A leucine near the C-terminal end of Mini-ribonuclease 3 from Eubacteriales marks the site discussed here. It lies on a largely helical surface, with small residues beside it and glutamates farther back along the chain. A 90-residue minibinder meets this target mainly through three strands and their loops.

Target sequence: MELVQMKPLALAFVGDCVYELYIRNYLITERFRDVNELHRKSVFFVKAKAQSYILHELEAELQEEERNIVRRGRNAHPHTVPKNADVADYRLATAYETLIGYLYLAGDRERLAYILERSVAIGSLRNE

Starting binder sequence: SEEELRRRIDRVERELESGGRTKAEIMLGRLSRRDARRFRRRLREMGLKVVVVLAGRFVAIRAKKLDEESRREIRAVFELLREVLEEAAQ

Predicted complex (target, then binder):
């Protein structure tokens, strides 16, 4: 099965882990603090609203194939959405994770690194 | 590219000098891997109030506001970036 034909939610399944690992690695290398601080800061980057914002800011930089992957991820319809979640943010967060999972499984290490670096920069400058 | 980063630094510095910039968040650009390591090492020694984001190789700056102290610190970061970029050019 080609990666572009893999189900978006399966790609997001991988992307969720890849992105979280990247964020945790980033936070521990910047300025070490206690574990509660690290956890709190990681949530700031990985929560659905943050991922949604990051993807929106990245869209102009995406290649055509990446835009197609994001579109599929945004249109994926899981059976449940968290009760208090903003549906639009949840769908965009899923699309973001789909993109990350796609890039990881495709083995495009340089492109994945660029997207993750931009994601951290965008997320770090985000105002809540 | 590091040339695009140099141009971005020059542009933002002119905006700061003229007083025309109101945004305290500055998205700059990407360093080479070697330059990012050099920049990170030097940056840790500076003791800045502004937040310098070095996400892998990507540099950005966040200040709470563009007061005189923040502008002075941002210029110091720009000087360090120029030094790192110049060393790579040799």
């Amino acid at each position: 099965m080609e990666l572009v034909q893999m189900k978006p939610l399966a790609l997001a399944f991988v992307g969720d882990c890849v992105y979280e690992l990247y964020i945790r690695n980033y936070l521990i290398t910047e300025r070490f603090r206690d574990v509660n601080e690290l956890h709190r800061k990681s949530v700031f980057f990985v929560k659905a609203k943050a991922q949604s914002y990051i993807l929106h800011e990245l869209e102009a930089e995406l290649q055509e194939e990446e835009r197609n992957i994001v579109r599929r991820g945004r249109n994926a319809h899981p059976h449940t959405v968290p009760k208090n979640a903003d549906v639009a943010d949840y769908r965009l967060a899923t699309a973001y994770e789909t993109l990350i999972g796609y890039l990881y499984l495709a083995g495009d290490r340089e492109r994945l690194a660029y997207i993750l670096e931009r994601s951290v920069a965008i997320g770090s400058l985000r105002n809540e | 590219s590091e040339e695009e980063l140099r141009r971005r630094i020059d542009r933002v510095e002119r905006e700061l000098e003229s007083g025309g910039r109101t945004k305290a968040e500055i998205m700059l650009g990407r360093l080479s891997r070697r330059d990012a390591r050099r920049f990170r090492r030097r940056l840790r020694e500076m003791g800045l109030k502004v937040v310098v984001v070095l996400a892998g190789r990507f540099v950005a700056i966040r200040a709470k506001k563009l007061d005189e102290e923040s502008r002075r610190e941002i210029r110091a970061v720009f000087e360090l970036l120029r030094e790192v970029l110049e060393e790579a050019a040799q």

All the structures and outcomes that follow are computed, and none has been measured in an experiment. Each candidate makes one or two changes to the template, meaning the best binder so far, which at first is the starting design.

Q: Binder E25, on the first strand, rests against target L125, while binder R30, in a loop, forms salt bridges with target E110 and E117 and leans on Y114. Is E25D+R30M an improvement over the template?

A: No, it is predicted to be a large step backward, with no reliable placement on the target. Methionine cannot form the salt bridges and aspartate has less reach than glutamate, so either change could be responsible.

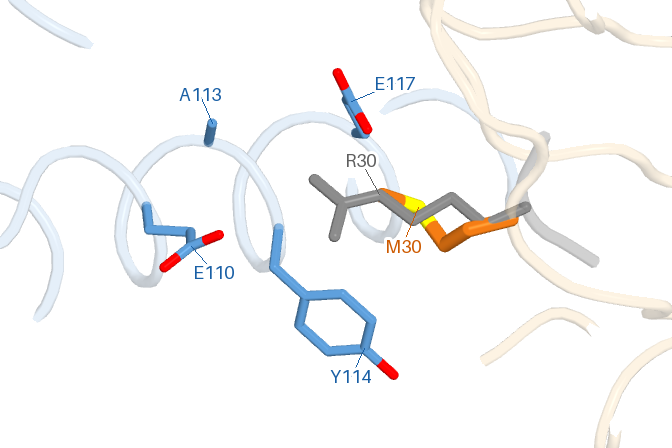
R30M is shown with the old side chain in gray, the new one in orange, and target E110, A113, Y114 and E117 in blue. In every panel, a dashed line is a polar contact in that particular model; the text follows the consensus of the predictions, so the two can differ.

Q: Binder G56, in a loop, only grazes target Y22 and E117. Compared with the template, does G56K have improved binding?

A: No, predicted binding declines sharply, and the binder finds no definite position. The loop may need glycine's unusual backbone freedom, or may lack room for a side chain.

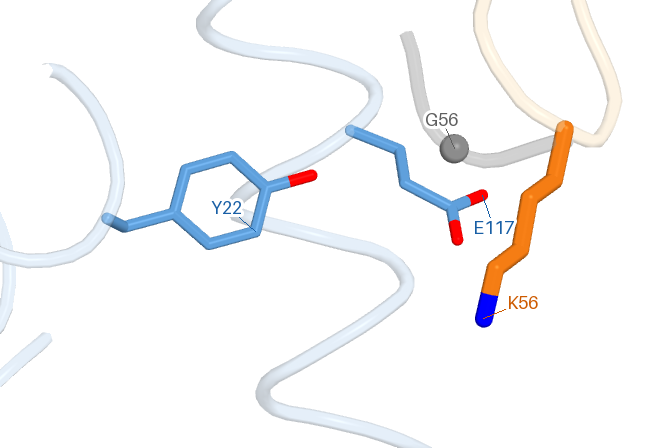
G56K is shown near target Y22 and E117.

Q: Binder A55, on the second strand, sits against target E117 and V120, and binder E25 against target L125. Does E25N+A55W make this a weaker binder?

A: Yes, it is expected to be much weaker, and no convincing complex emerges. Tryptophan is probably too bulky for the space alanine occupies, although the asparagine may contribute.

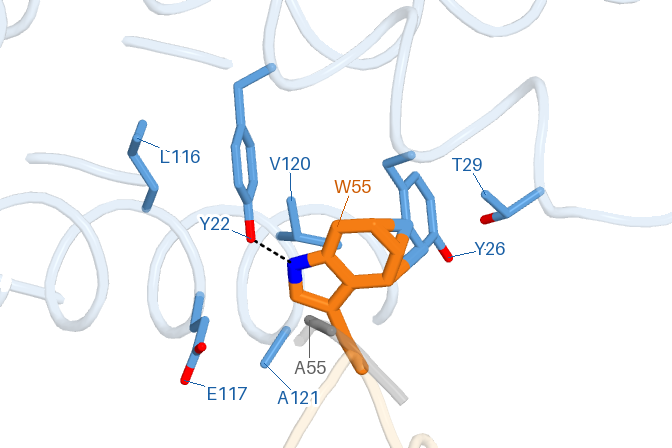
A55W is shown among target residues including Y22, Y26, E117 and V120.

Q: Binder V53, also on the second strand, contacts target S124. Is V53L an improvement over the template?

A: No, the prediction is far worse and leaves the binding arrangement uncertain. Both residues are hydrophobic, but leucine reaches farther and favors strands less, which may spoil a close fit against the helix.

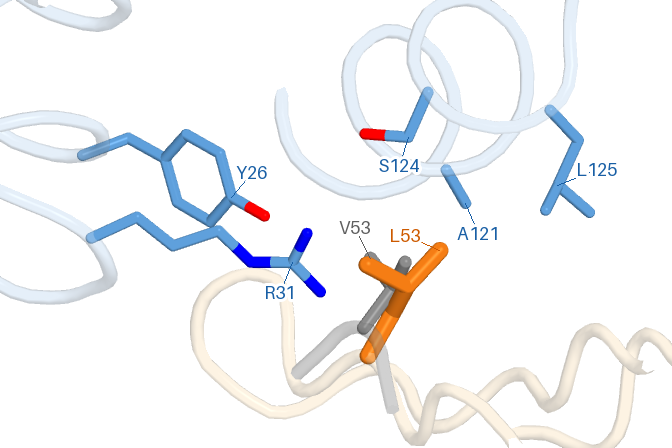
V53L is shown with target Y26, A121, S124 and L125.

Q: Return to binder G56 and its faint contact with target Y22 and E117. Does the G56V version bind better than the template?

A: No, computed binding falls steeply, with no dependable docking. Lysine and valine differ greatly yet fare alike, suggesting that the loss of glycine itself is the trouble.

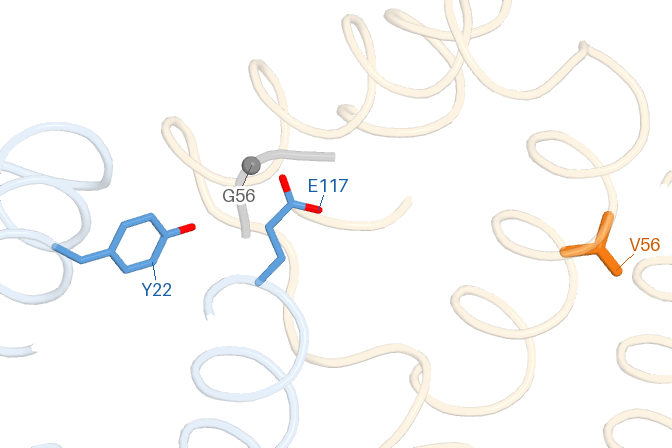
G56V is laid onto the template's pose beside target Y22 and E117.

Q: Binder L54, on the second strand, brushes target Y26, and binder R57, in the adjoining loop, forms a salt bridge with target E110. Does L54F+R57L weaken binding?

A: Yes, greatly, according to the prediction, which settles on no clear complex. Removing the charge pair is a plausible cause, but this candidate cannot separate that from the added bulk of phenylalanine.

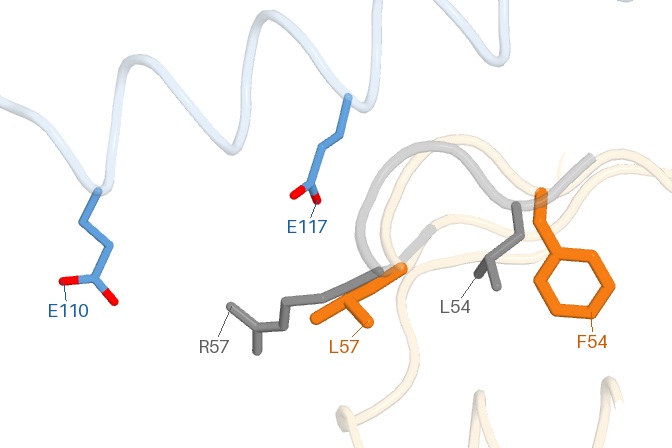
L54F+R57L is shown with target E110 and E117.

Q: Binder A60, on the third strand, lies against target L125. Is A60L an improvement over the template?

A: No, it is a large predicted setback, and the binder's placement becomes unreliable. Alanine probably leaves room for the target's leucine to approach the sheet, and a larger side chain would take that room.

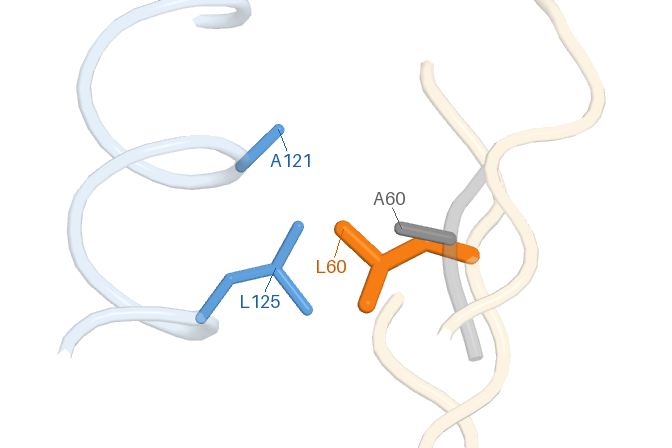
A60L is shown next to target A121 and L125.

Q: Binder R30 pairs with target E110 and E117 and touches Y114. Compared with the template, does R30Y have improved binding?

A: No, modelled binding declines severely, without a trustworthy pose. Tyrosine could in principle stack on target Y114, but it offers the glutamates no positive charge, which likely matters more.

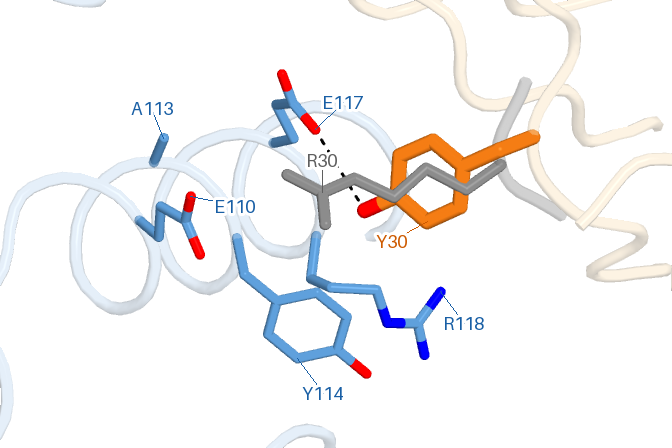
R30Y is shown with target E110, Y114, E117 and R118.

Q: The methyl group of binder A55 nestles against target E117 and V120. Does A55I make this a weaker binder?

A: Yes, it is predicted to be far weaker, and its position on the target is unresolved. With this change isolated, the idea of a tight space at position 55 gains support, and it fits the tryptophan candidate too.

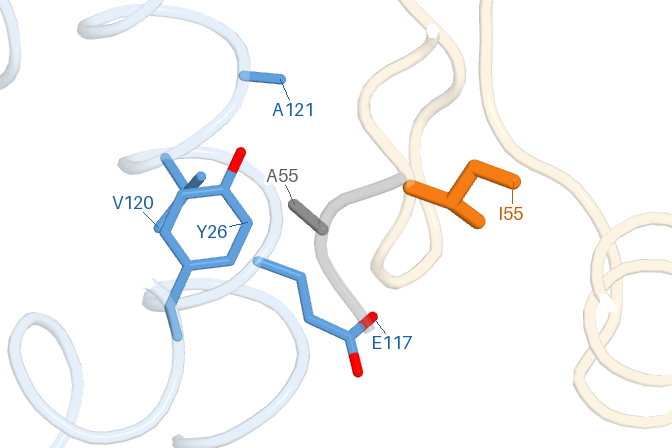
A55I is shown among target Y26, E117, V120 and A121.

Q: Binder R62, on the third strand, hydrogen bonds to the backbone of target S124 and rests on L125. Is R62K an improvement over the template?

A: Yes, it is a predicted improvement, and R62K joins the template. Lysine keeps the contact with target L125 and trades the S124 bond for two others, to the backbone of R126 and to N127. Its compact charged tip may better suit the loop that follows the target's helix.

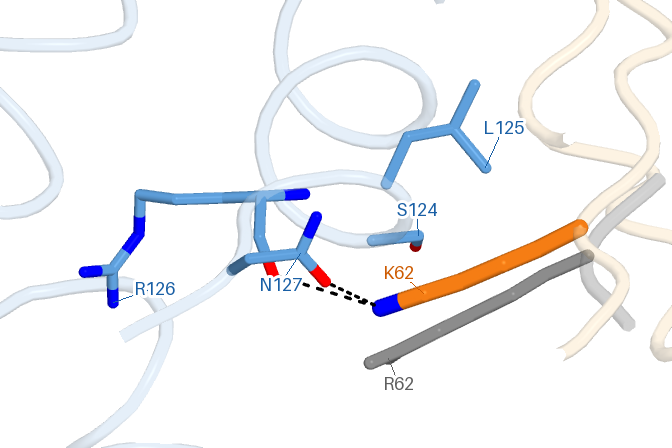
R62K is shown with target S124, L125, R126 and N127.

Q: Binder K62 now touches target L125 and bonds to R126 and N127, while binder G56 skims target Y22 and E117. Does G56F+K62F bind better than the template?

A: No, expected binding drops a long way, and no credible complex forms. Phenylalanine cannot make lysine's hydrogen bonds, and replacing this glycine is costly in earlier candidates, so both changes are suspect.

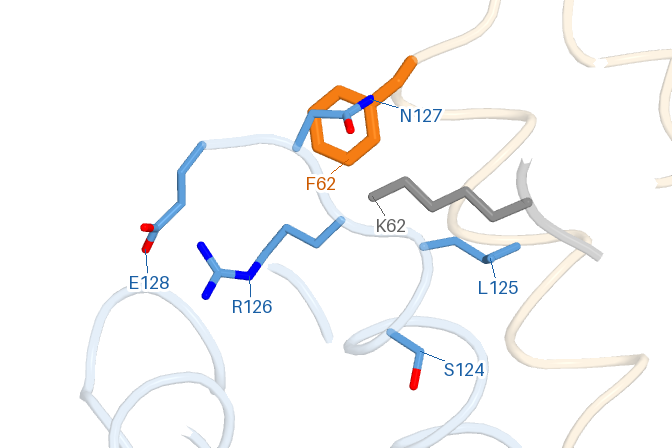
K62F is laid onto the template's pose near target residues S124 through E128.

Q: Binder R57 makes its salt bridge with target E110. Does R57L on its own weaken binding?

A: Yes, the computed loss is large, and the binder has no settled placement. The change is damaging even without L54F, probably because leucine leaves an acidic part of the target without one of its positive partners.

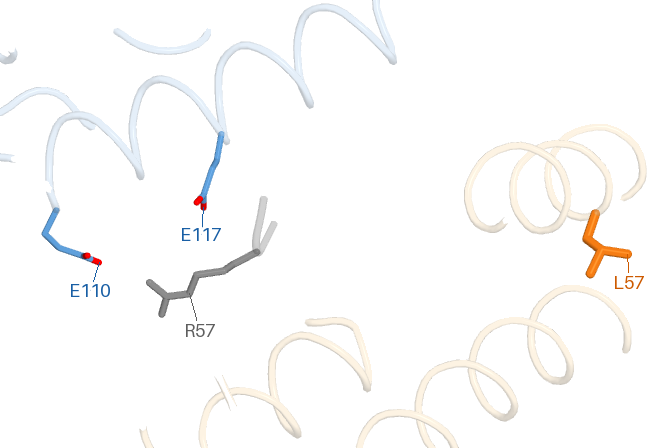
R57L is laid onto the template's pose beside target E110 and E117.

Q: Binder K62 lies along target L125 and hydrogen bonds to the R126 backbone and to N127. Is K62M an improvement over the template?

A: No, it is a large step backward in the prediction, with the pose left in doubt. Methionine resembles lysine in length and flexibility but lacks the amino group, so nonpolar contact alone appears insufficient here.

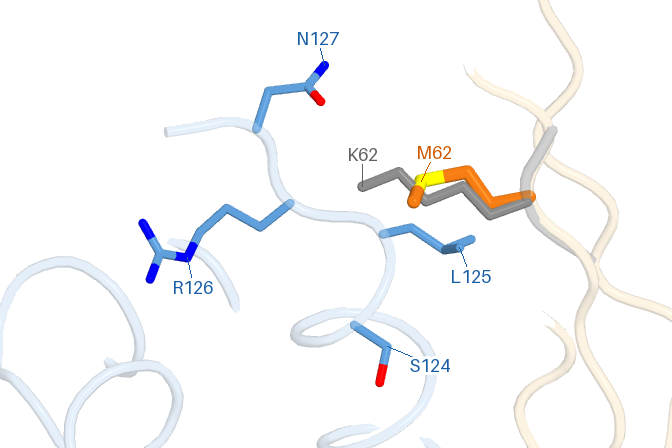
K62M is shown with target S124, L125, R126 and N127.

Q: Binder R30 bridges target E110 and E117 and meets Y114, while binder V53 presses on target S124. Compared with the template, does R30N+V53L have improved binding?

A: No, predicted binding declines heavily, and no reliable arrangement appears. V53L is already harmful alone, and the short, neutral asparagine probably adds to the damage by giving up the salt bridges.

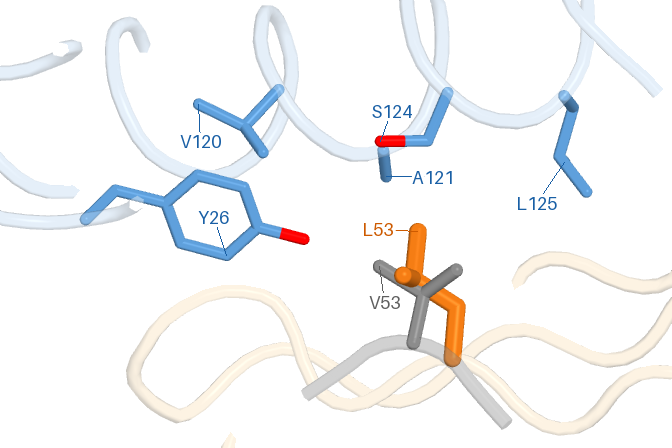
V53L is shown among target Y26, V120, A121, S124 and L125.

Q: Binder R30 engages target E110, Y114 and E117, and binder A60 adjoins target L125. Does R30K+A60L make this a weaker binder?

A: Yes, it is modelled as much weaker, with no well-defined complex. Lysine preserves the charge, but A60L alone causes a large loss, so whether lysine could serve at position 30 stays open.

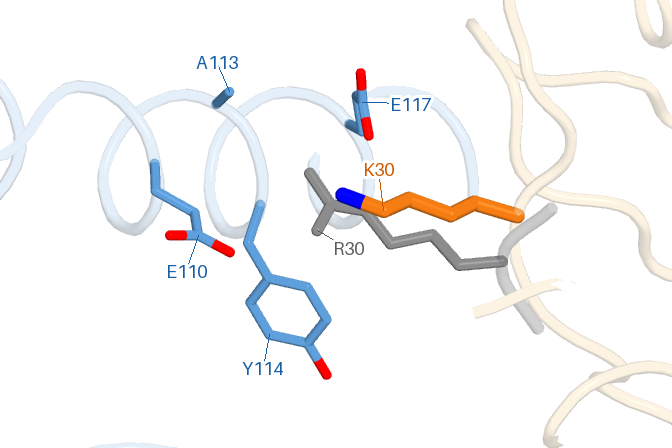
R30K is shown with target E110, A113, Y114 and E117.

Q: Binder V51, on the second strand, has no consistent contact with the target. Is V51K an improvement over the template?

A: Yes, the prediction improves, and V51K is carried forward alongside R62K. The lysine makes only glancing contact with target S124, too little to explain the gain.

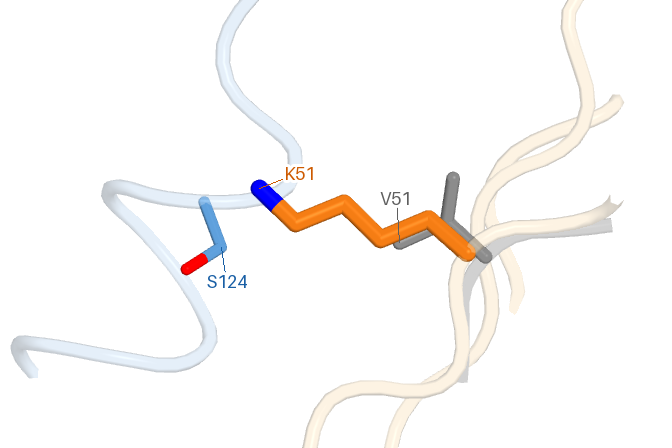
V51K is shown near target S124.

Q: In the current template, binder E25 touches target L125 and hydrogen bonds to N127, while its strand neighbor M27 covers target A121, I122 and L125. Does E25I+M27E have improved binding?

A: Yes, predicted binding improves, and both changes enter the template. Binder I25 takes over the patch of target A121, I122 and L125, while binder E27 just brushes target Y114. Elsewhere, binder K23 gains contact with target L125, binder R40 meets target E30, and binder K51 hydrogen bonds to the target's S124 backbone.

Some contacts go: binder R30 leaves target Y114, binder A55 leaves target E117, and binder K62 loses its bond to target R126. Isoleucine, hydrophobic and well suited to strands, may cover the patch better than methionine does, but neither change is tested alone.

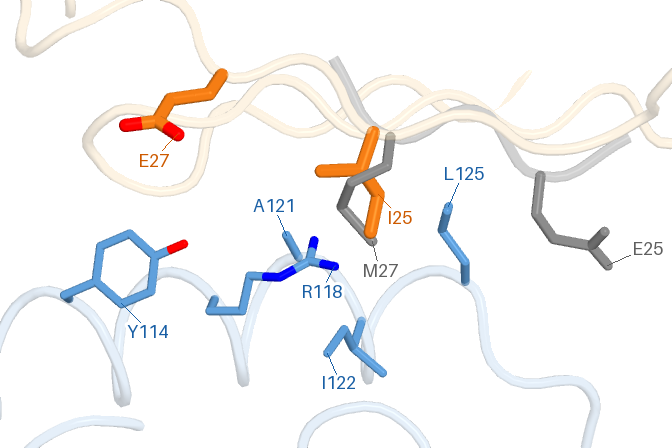
E25I+M27E is shown with the old binder laid onto the new pose, near target Y114, R118, A121, I122 and L125.

Q: Binder E27 lightly touches target Y114, and binder F58, on the third strand, spreads across target Y114, E117, R118 and A121. Does E27F+F58E weaken binding?

A: Yes, by a wide predicted margin, and no dependable pose remains. Glutamate at 58 removes a broad aromatic contact and puts negative charge near target E117. That is a likely cause, though E27F may share the blame.

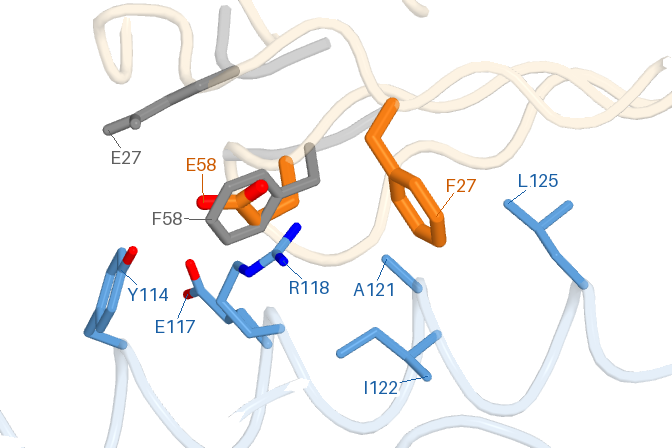
E27F+F58E is shown among target residues including Y114, E117, R118 and A121.

Q: Binder A24, on the first strand, grazes target L125, and binder L54 grazes target Y26 and E30. Is A24L+L54V an improvement over the template?

A: No, it is a large computed step backward, and the binder shifts on the target. Binder L24 holds no lasting contact, and V54 only skims target Y26. Binder E27 and R33 gain salt bridges with target R118 and E117 respectively, and binder R30 regains target Y114. However, binder K23 loses target L125, and binder I25 loses target A121 and I122. The new charge pairs apparently cannot repay the lost nonpolar contact, and which change drives the shift is unknown.

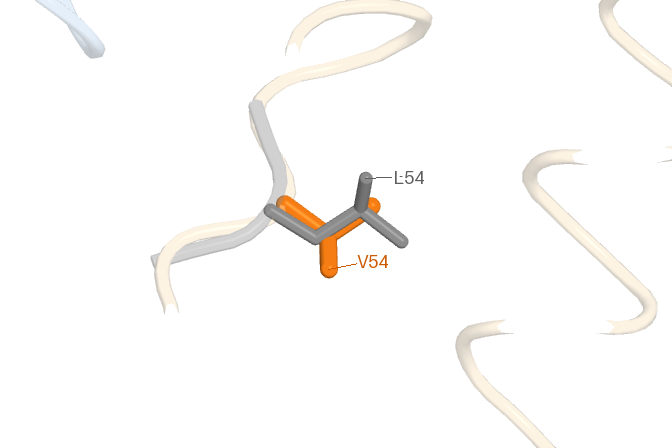
L54V is shown with no target residue close enough to be drawn.

The best design overall is E25I+M27E+V51K+R62K. It is predicted to bind far better than the starting design, and its modelled interface is confident.

Final binder sequence: SEEELRRRIDRVERELESGGRTKAIIELGRLSRRDARRFRRRLREMGLKVKVVLAGRFVAIKAKKLDEESRREIRAVFELLREVLEEAAQ

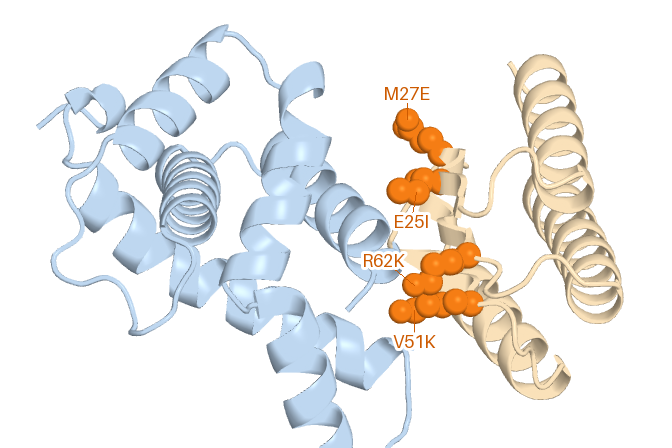
The whole final complex is shown with the target in pale blue, the binder in pale orange, and the side chains that differ from the start as orange spheres.

The predictions favor a binder that surrounds target L125 and fits closely along its helix. Binder I25 supplies a hydrophobic side chain for target A121, I122 and L125, in a design that also carries E27, and binder K23, A60 and K62 add contact with that leucine. Binder F58 lays an aromatic ring over target Y114, E117, R118 and A121. Where the sheet meets the helix, compact residues are favored: valine at binder position 53, alanine at 55 and 60, and glycine in the loop at 56.

Around this center, the predictions favor positive side chains. Binder R30 and R57 pair with target E110 and E117, and binder R40 with target E30. At the end of the helix, binder K51 hydrogen bonds to the backbone of target S124, and binder K62 to target N127. The things to avoid, as far as these predictions go, are enlarging the compact positions, removing the charge at binder positions 30, 57 or 62, and giving up nonpolar contact around target L125, even in exchange for new salt bridges.